# Side-chain substitutions in a minibinder against a clostridial phosphoglycerate mutase

A binder to a largely helical surface with both nonpolar and polar residues has to cover exposed hydrocarbon without leaving the neighboring charges and hydrogen-bonding groups unsatisfied. The site studied here, on a 2,3-diphosphoglycerate-dependent phosphoglycerate mutase from Clostridia, posed that problem for a 65-residue minibinder. All structures and binding effects described below were computed, and none was measured.

Target sequence: MQKQTKIILIRHGQSLGNANHTMLGHTDLDLSPLGYLQAETTANYLKNEKIDEIYSSDLIRAYNTAVPHAKIRNLDIKISEKLREARIGEWENLSLEQIFEKWGREVYFIDWHQNFGTFEFPGGESIKGAGERFYNAVLEILTQNLGKTVLITAHAAVIRAFWGIISEISWENIASTLDFPSNASYSIAYFDGEKIIPESYSNDSHLIDIGITKPYTK

Starting binder sequence: VFDDYPYDDFDFDEDYVLDMLKRLVKGGYKSSDFSDIDKKILRYFKKKFKNNEEIRDLVEKLLKR

Modelled complex:
Amino acid sequence: MQKQTKIILIRHGQSLGNANHTMLGHTDLDLSPLGYLQAETTANYLKNEKIDEIYSSDLIRAYNTAVPHAKIRNLDIKISEKLREARIGEWENLSLEQIFEKWGREVYFIDWHQNFGTFEFPGGESIKGAGERFYNAVLEILTQNLGKTVLITAHAAVIRAFWGIISEISWENIASTLDFPSNASYSIAYFDGEKIIPESYSNDSHLIDIGITKPYTK
Amino acid sequence: VFDDYPYDDFDFDEDYVLDMLKRLVKGGYKSSDFSDIDKKILRYFKKKFKNNEEIRDLVEKLLKR
């Protein structure tokens, strides 16, 4: 492997909205106590990684997931709205029951989960649109940091879509090929100046003893 | 990496726990925002750092209805 730009991409720890089974896109809820524990555990596990720059979505759950990495290294956290989760429109702050009542269980379980890559939130972003936005934001960060290691904290849907793009998985096949990343899991890729090359996705073995959490699928 | 295992040995330092509690209180969160597991974690920190009055007060504030 050539020494190129390295990216460590982290999904935020469990959020407070997860405890209430509510959908969060741009709703700015913080980490749960478990989410803070997950974030610190990932930061301690990665403490010997050389990190040159730290970026985060401006949503507080992603920012607070980056904080222990920044504290260990005495680095600032650079914030970008372009790193946000998919805008989920009419689903913001809804419980699963409310989504089922208004749109039906099939929209949630088939369209959103089984057909993830082709889904569009009512009044929000399509997964393709959100994934391309996130991909372009990450590419911009990597081109500004050639030869460095960059850590980025962000969100479930955009990380999954991003990984589909760099792995050359069609939008129709993302759901059958990739799971959502676990809370506070990390993924590693490399940028060679032209393309982003995936190495490992959603590493979470370090979280087993405190609790691995994922989006609800059933 | 594993030299601070098991769970209690892996526990976060007092300053990290204090910073977390301050952020949650500043965010306006209260008992109804936390799952049963979250509440157990908060009570664990209160007990573990029982000699830190500020940690005790912040956990009590978060666990109030």

In the starting model, binder helix 1 and the following loop lay against target L37, E40, T41, N44 and I210. Helix 2 ran past target P33, Y36, P68 and K71, while the next loop and helix 3 covered target L16, P33, L34 and L37. Each trial introduced mutations into the working design, the best binder so far, and was compared with it.

## Helix 2 opposite target Y36

Trial 1. For the M20A variant, binding to the target probably improved. Binder M20 had rested against target Y36, and alanine kept that contact with only a methyl group. The long, flexible methionine was apparently unnecessary and may have crowded the ring. M20A was carried forward.

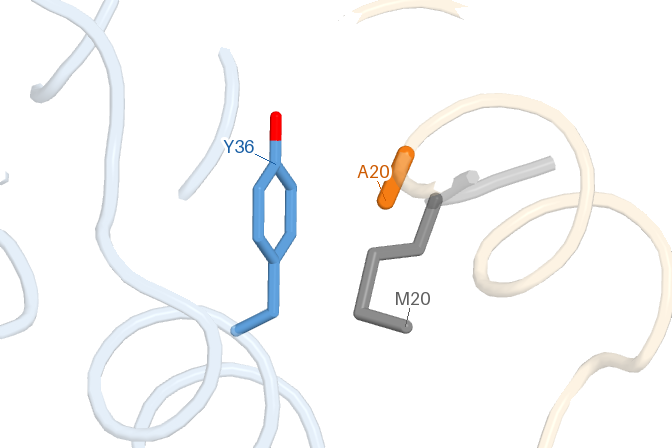
Close-up of M20A beside target Y36, with the old side chain in gray, the new one in orange and target residues in blue. Here and below, any dashes link polar atoms that lie close in one sampled model; some don't hold up in repeat predictions, and the text doesn't count them.

Trial 2. With A20G+R23N, predicted affinity rose over the working design. Glycine left position 20 only grazing target Y36. Binder R23 had formed a salt bridge with target D30 and a hydrogen bond to Y36, and the shorter, neutral asparagine hydrogen-bonded to both. Two smaller residues may have let helix 2 settle more comfortably, although this trial could not apportion the credit. Both were kept.

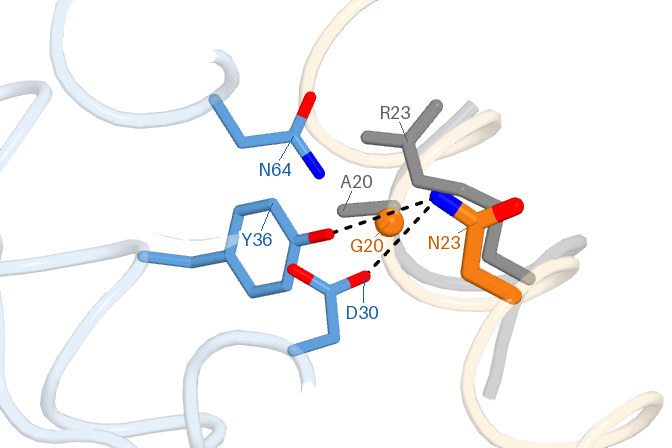
Close-up of A20G+R23N with target D30, Y36 and N64.

## Helix 1, its adjoining loop and helix 3

Trial 3. There was reason to expect that F10W+Y44F made binding weaker. Binder F10 had lain against target T41 and N44, whereas the larger tryptophan kept only N44. Binder position 44 lost its marginal contact with target L37. The hydrogen bond from binder Y5 to target T41 and the contact of binder P6 with target D209 also disappeared, suggesting that the N-terminal segment had been displaced. Neither mutation was retained.

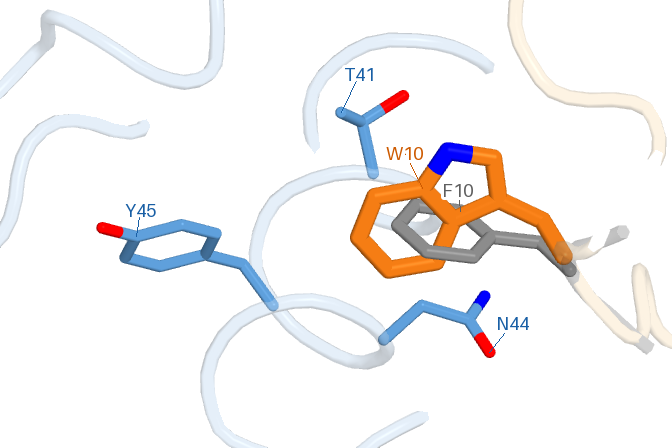
Close-up of F10W with target T41, N44 and Y45.

Trial 4. Modeling suggested that, upon P6L+F45Y, the binder gained affinity. Leucine contacted target D209 as proline had, and tyrosine at 45 only brushed target L37, against which phenylalanine had packed.

The larger changes were nearby. Binder Y5 released target T41 and I210. Binder Y7 traded its packing against T41 for a hydrogen bond to it and reached target L37, while binder F10 gained target E40. This rearrangement plausibly explained the gain, but could not be assigned to either mutation. Both entered the working design.

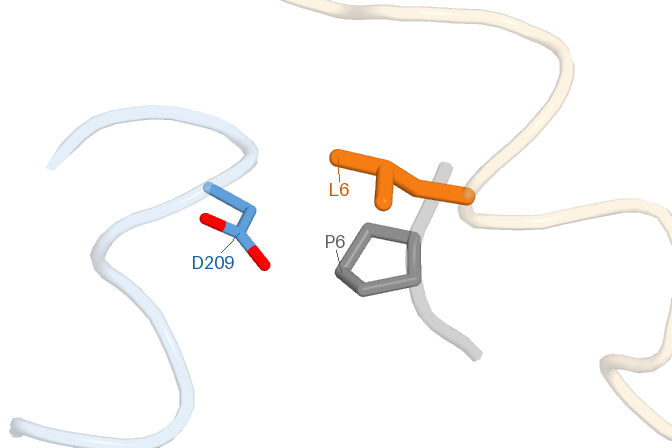
Close-up of P6L with target D209.

## Helix 2 and the residues preceding it

Trial 5. For the G20A variant, binding probably deteriorated. The restored methyl group made fuller contact with target Y36, but the salt bridge between binder D13 and target K71 was lost. Although alanine normally suits a helix better than glycine, the results from methionine, alanine and glycine together suggested that this helix needed room to approach the target. G20 stayed.

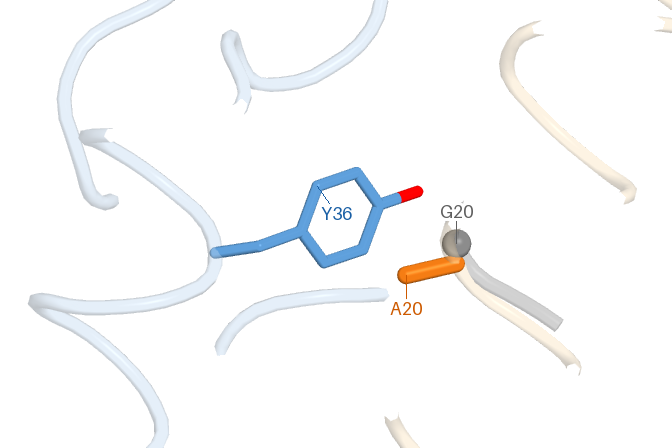
Close-up of G20A with target Y36.

Trial 6. With D15S, predicted affinity remained about that of the working design. Binder D15 had hardly reached target K71, whereas serine hydrogen-bonded to it. Binder Y16 also came against that lysine, but the salt bridge from binder D13 was lost. The gains and the loss appeared to cancel, and D15S was not adopted.

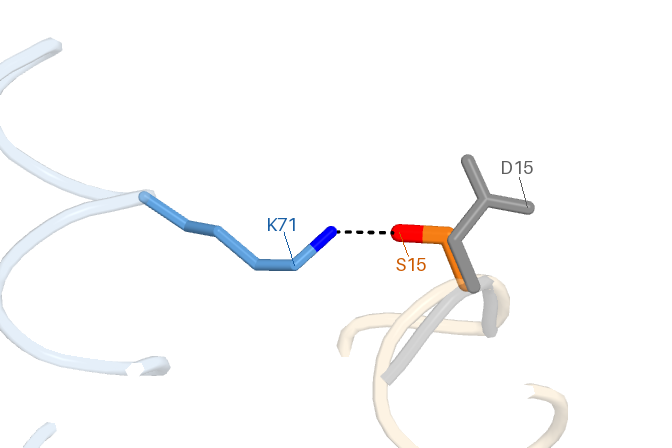
Close-up of D15S with target K71.

Trial 7. L6P+F12Y was expected to weaken binding. Proline at 6 made no stable contact with the target, where leucine had touched D209. Tyrosine at 12 preserved the contact with target L37 and added E40. Binder Y7, however, lost both its contact with L37 and its hydrogen bond to target T41, so part of the arrangement from trial 4 came undone. Both mutations were discarded.

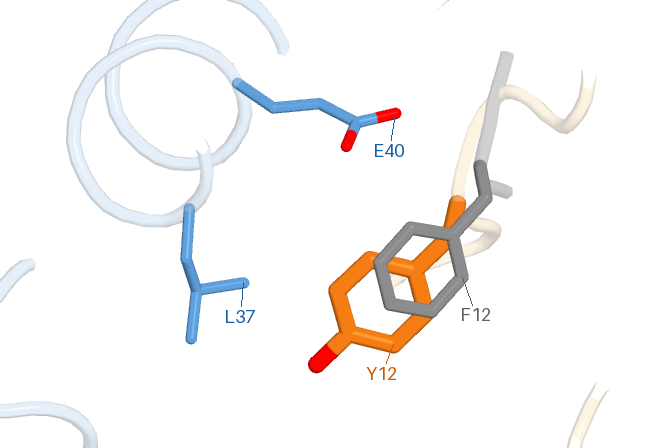
Close-up of F12Y with target L37 and E40.

Trial 8. In the model, N23F cost the binder affinity. The amide of binder N23 had hydrogen-bonded to target Y36, while the phenyl ring merely skimmed target D30, Y36 and N64. A nonpolar ring among these polar groups presumably gave too little packing to repay the lost bond. N23 was kept.

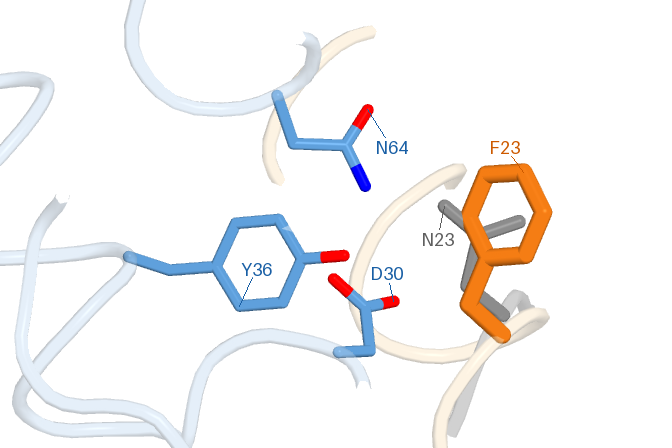
Close-up of N23F with target D30, Y36 and N64.

Trial 9. For the F12Y+G20A variant, binding probably declined. Position 12 still lay against target L37, and alanine again pressed on target Y36. Binder Y16 moved its hydrogen bond from the backbone of target N64 to that of Y36, binder Y29 gained packing and a hydrogen bond at target D30, and binder Y7 lost its bond to target T41. The pattern suggested a shifted pose. Because G20A had been unfavorable alone, the contribution of F12Y remained uncertain. The working design was unchanged.

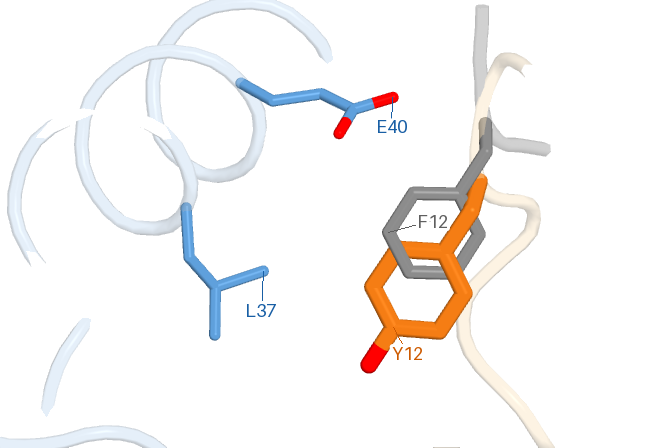
Close-up of F12Y with target L37 and E40.

## Helix 3 and the flanking contacts

Trial 10. With F12Y+K40I, predicted affinity fell far below that of the working design. The variant could not be placed reliably, so its contacts were unknown. Binder F12 had touched target L37, but binder K40 had no consistent partner on the target. Replacing a charged residue with a β-branched, nonpolar one might have disturbed the binder itself, but the contacts did not explain so large a loss. The pair was dropped.

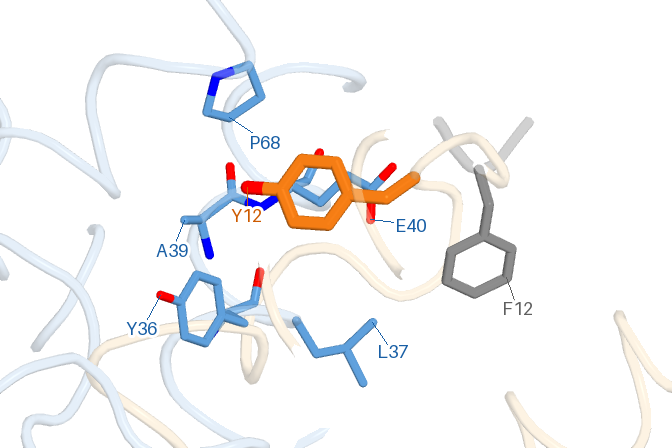
Close-up of F12Y, with the variant laid onto the earlier design's pose, showing target Y36, L37, A39, E40 and P68.

Trial 11. There was reason to expect that F34Q+D38M made binding much weaker. No trustworthy binding mode emerged. In the working design, binder F34 covered target L16 and P33, and binder D38 sat against P33 while hydrogen-bonding to the backbone of target L34. Glutamine put a polar group in place of the aromatic cover, and methionine could not reproduce the carboxylate's bond. Either change could have been responsible, and neither was kept.

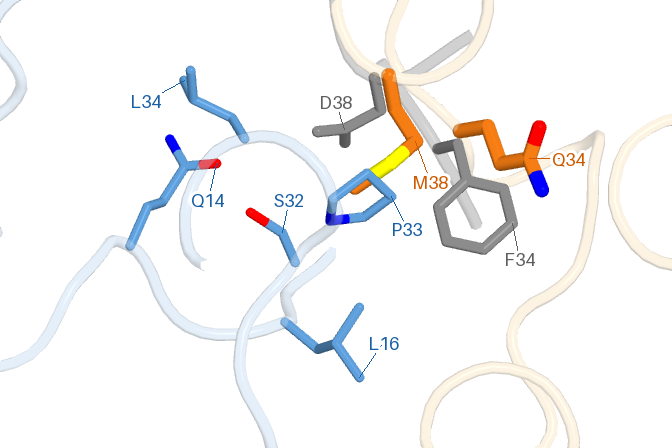
Close-up of F34Q+D38M, with the variant laid onto the earlier design's pose, showing target Q14, L16, S32, P33 and L34.

Trial 12. Modeling suggested that, upon Y7L+V17I, the binder lost affinity. Leucine at 7 retained target L37 but gave up the tyrosine's contact with target I210 and its hydrogen bond to T41. Binder F10 also left target N44. Position 17 stayed at the fringe of target E40, making Y7L the likelier cause, though it was not tested alone. The variant was set aside.

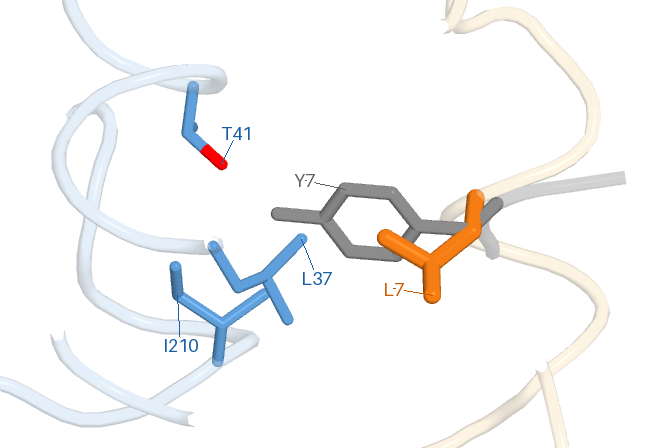
Close-up of Y7L with target L37, T41 and I210.

Trial 13. For the D38G variant, binding probably deteriorated sharply. This single mutation was enough to leave the complex without a dependable model. It removed the side chain that contacted target P33 and bonded to the L34 backbone near the start of a target helix, where free backbone NH groups are natural partners for a carboxylate. Glycine may also have loosened binder helix 3. Together with trial 11, this pointed to D38 as an anchor, and it was retained.

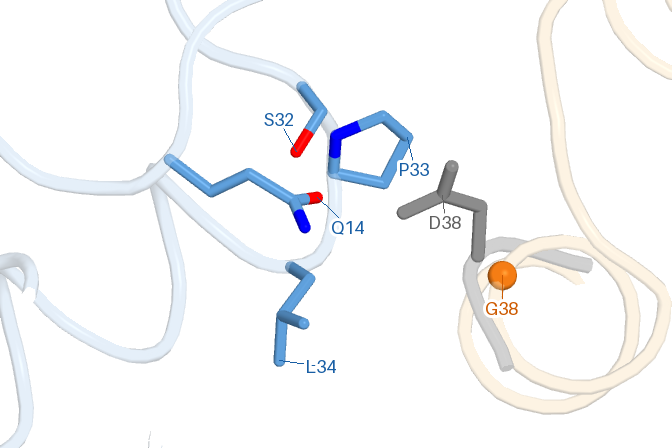
Close-up of D38G, with the variant laid onto the earlier design's pose, showing target Q14, S32, P33 and L34.

Trial 14. With L6N+Y29H, predicted affinity was essentially retained. Histidine lay against target L16 as tyrosine had. Asparagine at 6 did not hold target D209, but binder F2 formed a backbone-to-backbone hydrogen bond with that residue. Binder Y7 lost its bond to target T41. Neither that bond nor the leucine contact therefore seemed indispensable, perhaps because the new bond compensated. The mutations were not carried forward.

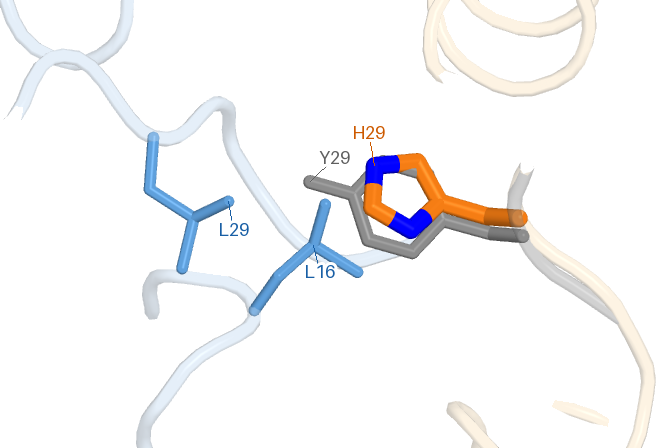
Close-up of Y29H with target L16 and L29.

Trial 15. Y45D was expected to make binding weaker. Binder Y45 had only a glancing contact with target L37, and aspartate had no lasting one. Binder Y7 lost its hydrogen bond to target T41 and its contact with I210, and target E40 passed from binder F10 to F12. The ring at 45 may have supported these aromatic neighbors, a role that a short, charged side chain would fill poorly. Y45 stayed.

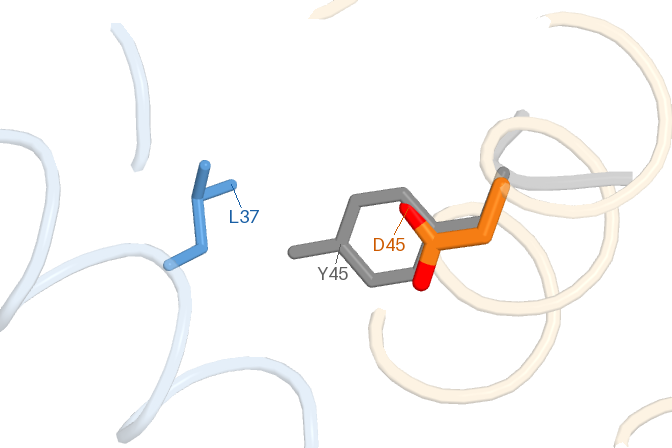
Close-up of Y45D with target L37.

## The interface as a whole

The best design was that of trial 4, which carried P6L+M20G+R23N+F45Y relative to the start. Its predicted binding was far better than that of the starting binder, and its interface was modeled with confidence.

Final binder sequence: VFDDYLYDDFDFDEDYVLDGLKNLVKGGYKSSDFSDIDKKILRYYKKKFKNNEEIRDLVEKLLKR

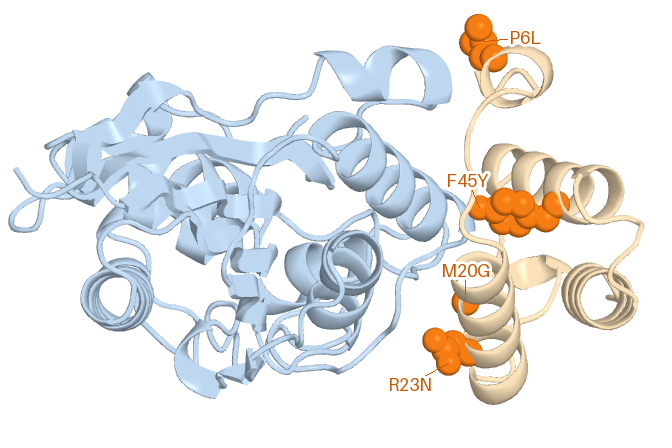
The whole final complex, with the target in pale blue, the binder in pale orange and the side chains that differ from the start as orange spheres.

The predictions favored an aspartate at binder position 38, bonded to the backbone of target L34. Around it, binder L24, F34, I37, I41 and L42 provided nonpolar cover for the patch formed by target L16, P33, L34 and L37. Opposite target Y36, the preference was for minimal bulk at 20 and a compact hydrogen-bonding residue at 23, best met by glycine and asparagine. Binder Y16 spanned target Y36, E40, V67 and P68, and binder D13 paired with target K71.

Along target L37, T41, N44 and I210, the models favored tyrosine at binder position 7 and phenylalanine at 10 and 12, with an aromatic ring at 45. Some latitude appeared at 15 and, in combination, at 6 and 29.

The changes to avoid, according to the predictions, were loss of D38, added bulk at 20, phenylalanine at 23 and aspartate at 45. F10W, Y7L, F34Q and F12Y appeared only in unfavorable combinations, so their individual costs remained unresolved.